# Fitting an antibody to replication factor A protein 3

The surface this antibody Fv covers is a patch of strands and loops on replication factor A protein 3 from Chloropicon, shown here as a sequence that may be just one domain. All structures and outcomes come from computation, not experiment.

Target: MESGMDCSEPTPRVNYDIMQRYIGRKVRLVCKVEEWSGDSLKASTCDGQTVFIKPKQGSQYDTQFVEIEGVVENNTTVQEESYTAFGDSFDMQNYNKLCELSNGPVQELFL

Starting binder: VH: QVQLQESGPGLVKPSETLSLTCTVSGGSMSGDFWSWIRQPPGKGLEWIGYIFPEVFTNYNPSLKSRVTISVDTAKNQFSLNLNSVTAADTAVYYCARGEVKKRTWKGGYLLMDVWGQGTPVTVSS VL: DIVMTQSPLSLPVTPGEPASMSCRSSQSLLRGNELNLLDWYLQKPGQSPQLLIYLASNRASGVSDRFSGSGSGTNFTLKISRVEAEDVGVYYCMQQAYSPLTFGPGTKVDIK

Here is the predicted structure of the unmutated complex.
């Protein structure tokens, strides 16, 4: 065991592509709200992909952009545990760059 | 025009798996939500779960550890498997369509106006 | 889970007279200050549930205008302006705002 191992890591901020590495784990995902279907939400990610959010009981996504902190259930679905409203305007392209920089070289984790 | 028909065995032994199929006729399954609901004798309705074909499932937490809902789009069918059944699982089981409807970008909902006739299942030794 | 309650649980009625029943939810079902995600079903004896009212106040296709729904947030009412013998059955409210989808316990309407 290396001495410097971090036993406490912040929840990663992901785009759709990065999210694929985190199935079963907690992530932060910024979503553009597109369409409700009763108790579930269709949204788009900062890298232009469609995802589905299962809101936590009582959550009210009243703005076009929200950050979802939640568990990735499959390739396209996140169960919300909490959210932050980001308003009706948000720079998704710059956020996508942030996601890629903060998660480092992704390919090496899967080789 | 869409019609739903449940099928499967009416008698299941305790600890075994209850398996039911809902056959959808008169329409495609894609783009809509497909539910299983049950009703114990003389009691109310309990939602079991739904499947959004090829995207995700959502289950009642009370049943989540024992239930699987799956779809066969080629056969236009979706299925319910409920493991480790007990007498408490005796009920009439219904399938239903939740058609996705929109009023505004905030106003999407499911119209659940099409139900199967229901199939009674008894769990008995 | 969102708890749905209904009152009364048993409602004896006289044909030709009005009837009213209520449904309450443990949390608001109002989305976006626009839509109440509350539906009403009638289950006639020996039949599958049939949709009567969706989104608190909209009659489903083919439903008599004797039925009306109202309410918002956590309190909802179903009214029958003139009861007919064919209205006998159990009336369920259901919410679709939050998972799991939950039904009320039902109001059983019988001719007295």
């Amino acid at each position: 065991m290396e001495s410097g191992m971090d036993c406490s890591e912040p929840t990663p901020r992901v785009n759709y592509d990065i999210m694929q590495r985190y199935i079963g784990r907690k992530v932060r995902l910024v979503c553009k709200v597109e369409e409700w279907s009763g108790d579930s939400l269709k949204a788009s990610t900062c890298d232009g992909q469609t995802v589905f959010i299962k809101p936590k009981q009582g959550s009210q996504y009243d703005t076009q952009f929200v950050e979802i902190e939640g568990v990735v259930e499959n390739n396209t679905t996140v169960q919300e545990e909490s959210y932050t409203a980001f308003g009706d305007s948000f720079d998704m392209q710059n956020y996508n760059k942030l996601c890629e920089l903060s998660n480092g070289p992704v390919q090496e984790l899967f080789l | 025009q869409v019609q739903l028909q449940e099928s499967g065995p009416g008698l299941v032994k305790p600890s075994e798996t209850l398996s039911l199929t809902c056959t959808v006729s008169g329409g495609s399954m894609s783009g809509d939500f497909w539910s299983w609901i049950r009703q114990p004798p003389g009691k109310g309705l309990e939602w079991i779960g739904y499947i959004f074909p090829e995207v995700f499932t959502n289950y009642n937490p009370s049943l989540k550890s024992r239930v699987t809902i799956s779809v066969d789009t080629a056969k236009n069918q979706f299925s319910l498997n409920l493991n480790s059944v007990t007498a408490a699982d005796t009920a009439v089981y219904y399938c239903a369509r939740g058609e996705v409807k929109k009023r505004t970008w905030k106003g999407g909902y499911l119209l659940m106006d099409v139900w199967g006739q229901g199939t009674p299942v008894t769990v008995s030794s | 889970d969102i708890v749905m309650t209904q009152s009364p649980l048993s409602l004896p009625v006289t044909p030709g007279e009005p009837a009213s029943m209520s449904c309450r939810s443990s949390q608001s079902l109002l989305r976006g200050n626009e839509l109440n995600l509350l539906d009403w079903y009638l289950q006639k004896p020996g039949q599958s549930p049939q949709l009567l009212i969706y989104l608190a106040s909209n009659r489903a296709s083919g439903v008599s205008d004797r039925f009306s729904g109202s309410g918002s947030g956590t309190n909802f009412t179903l009214k029958i302006s003139r009861v007919e013998a064919e209205d006998v059955g159990v009336y369920y409210c259901m919410q679709q705002a939050y998972s799991p989808l939950t039904f009320g316990p039902g109001t059983k309407v019988d001719i007295k």

Binder residues carry HC (heavy chain) or LC (light chain), and unprefixed residues are the target's. Numbering is sequential along each chain. Each mutant is compared with the reference, the best design so far.

## CDR-H2 and the light-chain loops

Q: HC V55, in CDR-H2, rests on the target's F52 and makes a backbone hydrogen bond to N74. Is predicted binding diminished in HC V55→G?

A: No, it is enhanced, and this mutant becomes the reference. The glycine backbone bonds to T76 instead, perhaps because the loop is freer to settle. LC G32 gains a bond to Q60, while the HC K102–E35 salt bridge and LC D1–Q57 bond disappear.

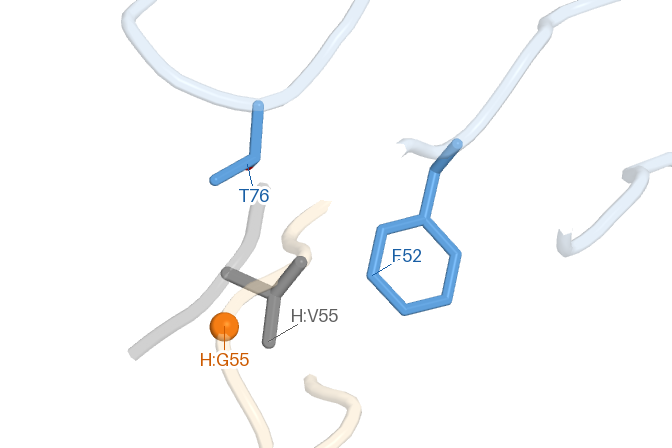
HC V55→G beside F52 and T76, with the old side chain gray, the new one orange and target residues blue. Throughout, dashed lines are the polar contacts of just the one model drawn; a bond that most other predictions lack is treated as absent in the text.

Q: LC R31, in CDR-L1, lies against W36 and hydrogen-bonds to the G38 backbone. Would you expect LC R31→I to help engagement?

A: No, it should hinder it severely. No reliable pose emerges, plausibly because isoleucine lacks arginine's reach and hydrogen-bond donors.

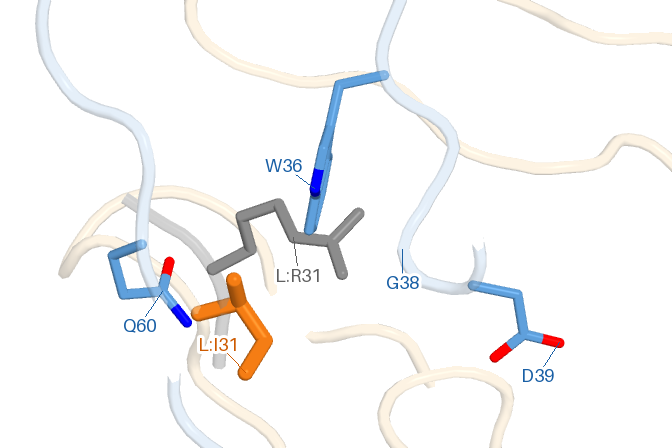
LC R31→I with W36, G38, D39 and Q60.

Q: HC P53, in CDR-H2, has no consistent target contact. How should HC P53→L rank?

A: Far below the reference in predicted binding, with an uncertain pose. Contacts don't explain this, though proline may hold the loop in shape.

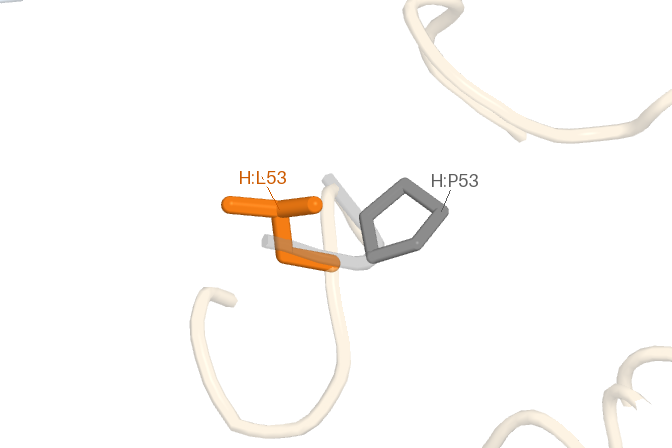
HC P53→L overlaid on the reference pose, with no target residue near enough to draw.

Q: HC F56, in CDR-H2, sits against S40, F52, K54 and T77. True or false: HC F56→W would favor binding.

A: False; it is predicted to disfavor binding strongly. The mutant has no dependable placement, suggesting that the double ring is too bulky here.

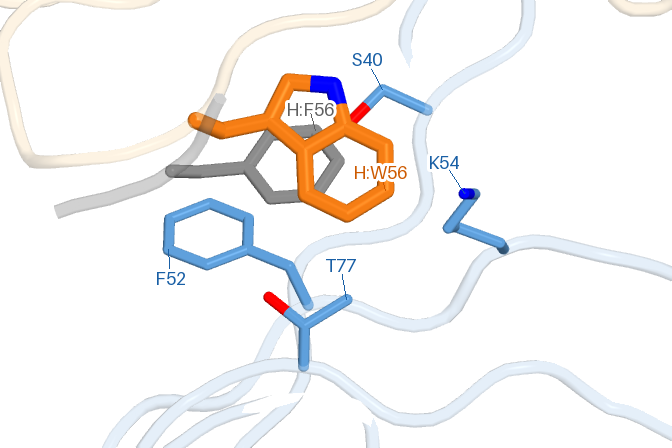
HC F56→W among S40, F52, K54 and T77.

Q: LC A97, in CDR-L3, only grazes G38 and D39. Should LC A97→E bind worse than the reference?

A: Yes, far worse by prediction, and its pose is unresolved. A larger, negative side chain may crowd this loop and repel D39.

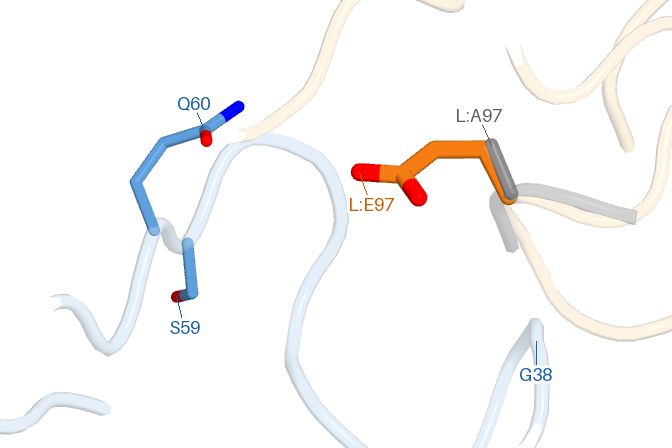
LC A97→E overlaid on the reference pose near G38, S59 and Q60.

## Around the W36–D39 turn and the F52 strand

Q: HC Y50, in CDR-H2, both presses on D39 and hydrogen-bonds to it. Is modelled binding diminished in HC Y50→R?

A: Yes, greatly, and no trustworthy pose remains. Arginine might seem a natural partner for aspartate, but the rigid ring probably positions its donor in a way a flexible chain cannot.

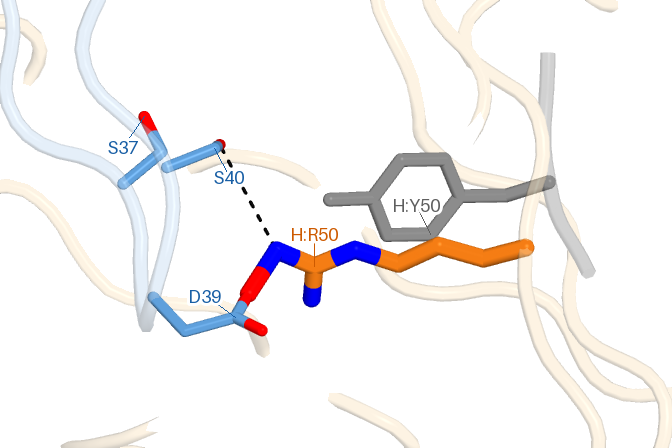
HC Y50→R with S37, D39 and S40.

Q: Would you expect LC R31→M, replacing the arginine that meets W36 and G38, to help engagement?

A: No, it should be a major hindrance, leaving the pose in doubt. Methionine is long but cannot donate a hydrogen bond, so length alone seems insufficient.

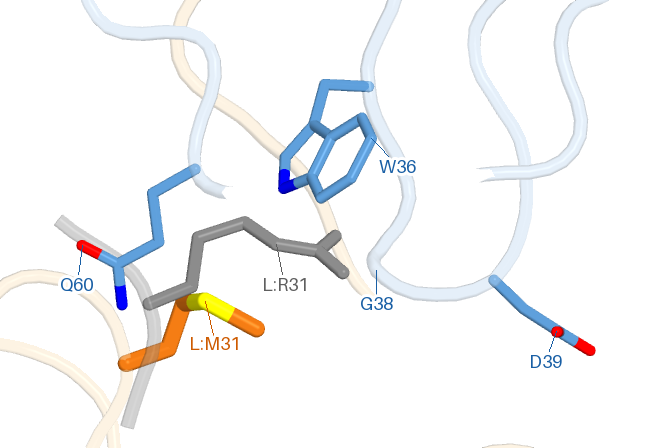
LC R31→M beside W36, G38, D39 and Q60.

Q: HC E54, in CDR-H2, just brushes the target's F52. Where should HC E54→M rank?

A: Far below the reference, as computed, without a credible pose. So faint a contact offers no explanation.

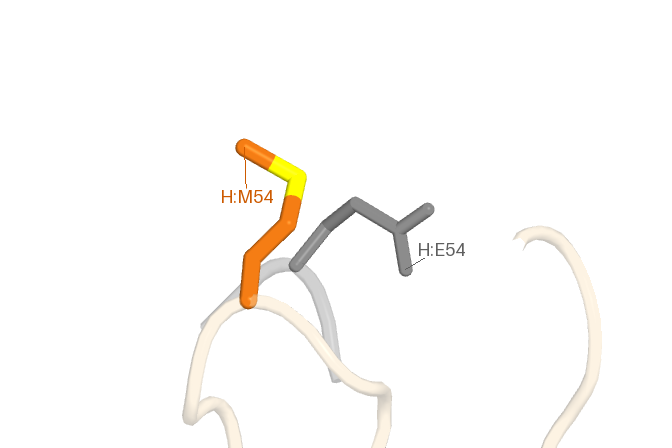
HC E54→M overlaid on the reference pose, with no target residue within drawing range.

Q: HC Y109, in CDR-H3, skims W36, S37 and G38. True or false: HC Y109→W would favor binding.

A: False; predicted binding falls sharply. Tryptophan skims the same residues and HC V100 gains contact with S37, so the contacts leave the loss unexplained.

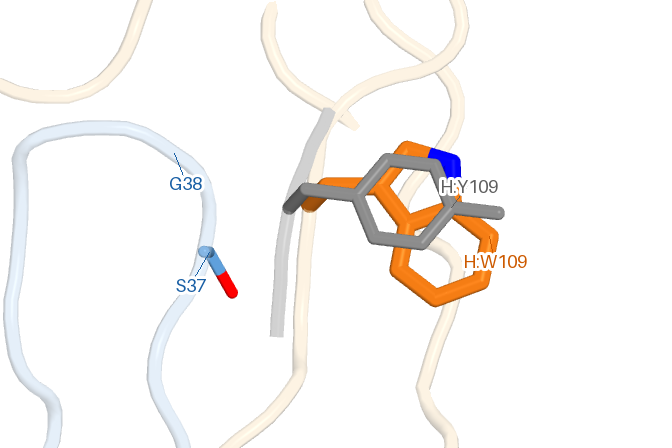
HC Y109→W next to S37 and G38.

Q: HC N58, in CDR-H2, hydrogen-bonds to D39 and K54 and leans on the latter. Should HC N58→E bind worse than the reference?

A: Yes, it is expected to bind much worse, with no settled pose. An amide can serve both an acid and a base, whereas glutamate likely repels D39.

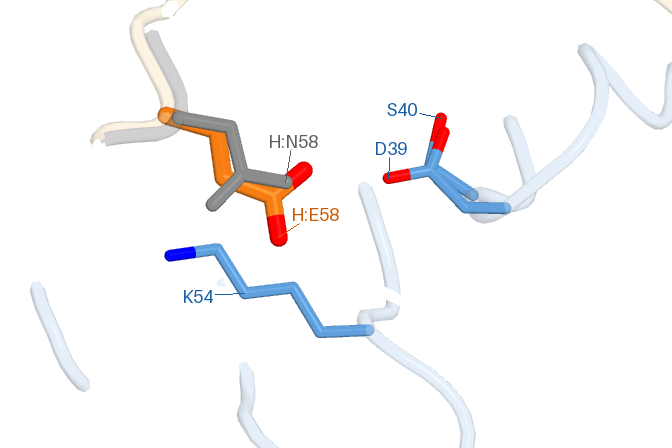
HC N58→E overlaid on the reference pose with D39, S40 and K54.

Q: Is computed binding diminished in LC R31→N, which puts an amide in place of arginine at W36 and G38?

A: Yes, drastically, and the binder cannot be placed reliably. Asparagine can donate hydrogen bonds, but it is uncharged and probably too short.

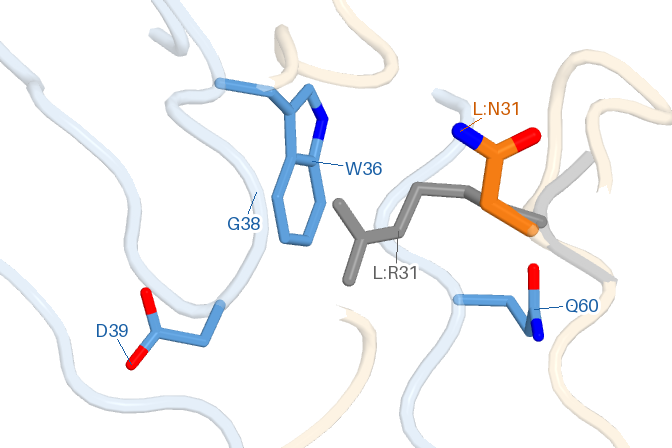
LC R31→N overlaid on the reference pose near W36, G38, D39 and Q60.

Q: HC F52, in CDR-H2, lies against the target's own F52. Would you expect HC F52→Y to help engagement?

A: Yes, it should help, and this substitution is carried forward. The ring keeps its partner, while HC R103 forms a salt bridge with E35 and HC W105 pairs its backbone with that of E34. HC F56 loses contact with K54. The hydroxyl has no evident partner, so the benefit may come indirectly, through better seating of CDR-H3.

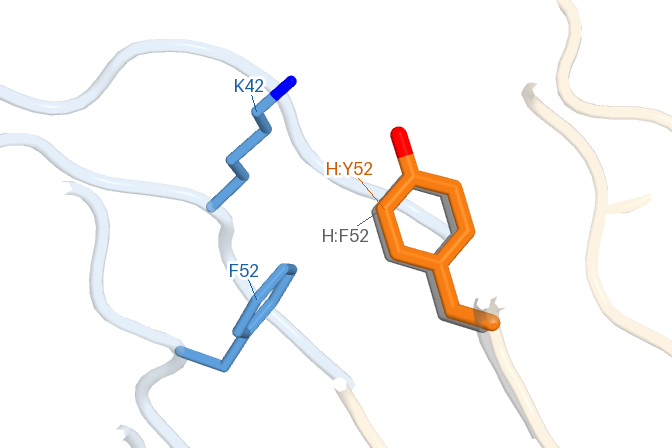
HC F52→Y with the target's K42 and F52.

Q: HC L110, in CDR-H3, rests on S37. How should HC L110→H rank?

A: Above the reference in predicted binding, so it becomes the new one. Histidine keeps the S37 contact and adds a hydrogen bond to D39, suggesting that this polar spot suits a polar ring. HC T104 and HC G108 gain backbone bonds to W36, and HC F33 meets S40. The HC Y50–S40 bond and LC S99–D39 contact are lost.

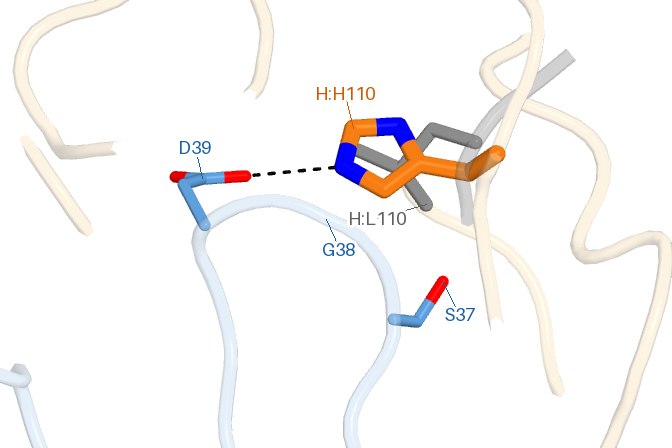
HC L110→H beside S37, G38 and D39.

## CDR-L1 and the CDR-H2 edge

Q: LC Q27, in CDR-L1, makes glancing contact with Q57. True or false: LC Q27→E would favor binding.

A: False; predicted binding is about the same, and the reference stands. Glutamate sits more firmly on Q57, but LC Y98 loses its bond to the G58 backbone, so the changes may cancel.

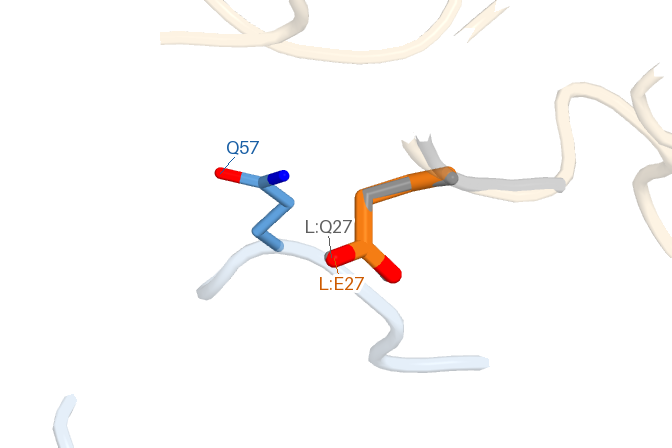
LC Q27→E next to Q57.

Q: LC R31 still touches W36 and bonds to G38. Should LC R31→S bind worse than the reference?

A: Yes, far worse in the model. Serine, apparently too short for either partner, only grazes Q60. HC H110 gains a bond to the S37 backbone, but HC Y109 loses its bond to S37 and HC F33 leaves S40.

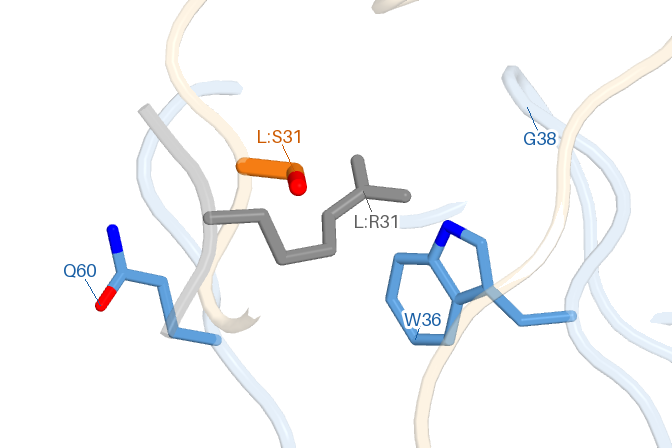
LC R31→S with W36, G38 and Q60.

Q: HC F56 now contacts F52, K54 and T77. Is predicted binding diminished in HC F56→Y?

A: No, it is about level, and phenylalanine stays. Tyrosine keeps the same partners, so the site seems to accept a single ring with or without a hydroxyl.

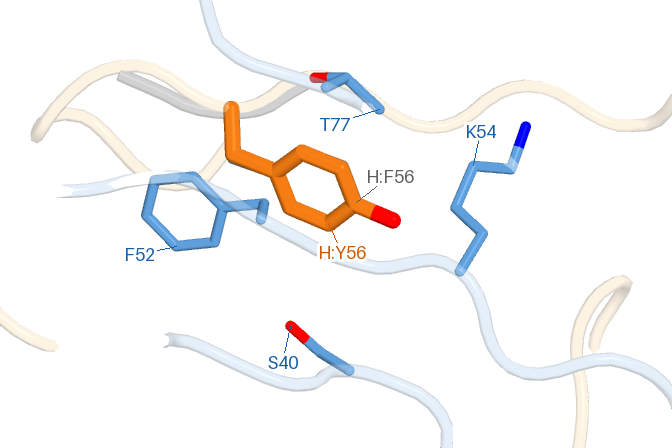
HC F56→Y among S40, F52, K54 and T77.

Q: Would you expect LC R31→K, another positive residue where arginine meets W36 and G38, to help engagement?

A: No, it should hinder it, though less than the other substitutions here. Lysine keeps the W36 contact but not the G38 bond, and HC Y109 loses its bond to S37. A long cation seems to do part of the job, with arginine's guanidinium needed for the rest.

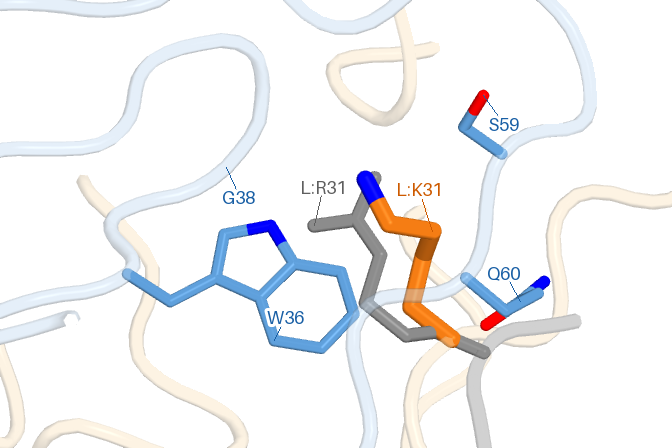
LC R31→K beside W36, G38, S59 and Q60.

## The whole interface

The best design combines HC V55→G + HC F52→Y + HC L110→H. Its predicted binding is far better than that of the start, and its interface is modelled with confidence.

Final binder: VH: QVQLQESGPGLVKPSETLSLTCTVSGGSMSGDFWSWIRQPPGKGLEWIGYIYPEGFTNYNPSLKSRVTISVDTAKNQFSLNLNSVTAADTAVYYCARGEVKKRTWKGGYHLMDVWGQGTPVTVSS VL: DIVMTQSPLSLPVTPGEPASMSCRSSQSLLRGNELNLLDWYLQKPGQSPQLLIYLASNRASGVSDRFSGSGSGTNFTLKISRVEAEDVGVYYCMQQAYSPLTFGPGTKVDIK

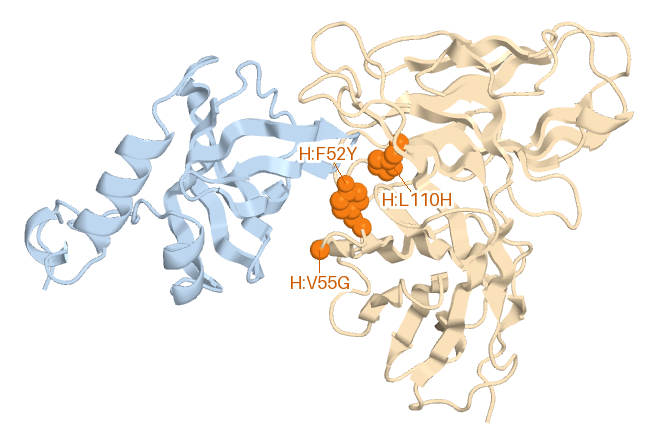
The final complex, with the target pale blue, the binder pale orange and side chains that differ from the start as orange spheres.

The predictions favor surrounding the target's D39 with neutral hydrogen-bond donors: HC Y50, HC N58 and HC H110. They favor arginine at LC 31, where it spans W36 and the G38 backbone. On the F52, K54 and T77 face, the preferred set is tyrosine at HC 52, glycine at HC 55 and a single aromatic ring at HC 56.

Other modelled contacts, not tested directly, complete the interface. CDR-H3 pairs its backbone with E34, W36 and G38, HC R103 bridges to E35, HC W105 covers V33 and D62–Q64, and LC Y98 lies along P55–G58.

The predictions argue against new acids near D39, arginine at HC 50, and tryptophan at HC 56 or HC 109. They also counsel care with residues that hardly meet the target, since the substitutions tried at HC P53, HC E54 and LC A97 all carry a heavy computed cost.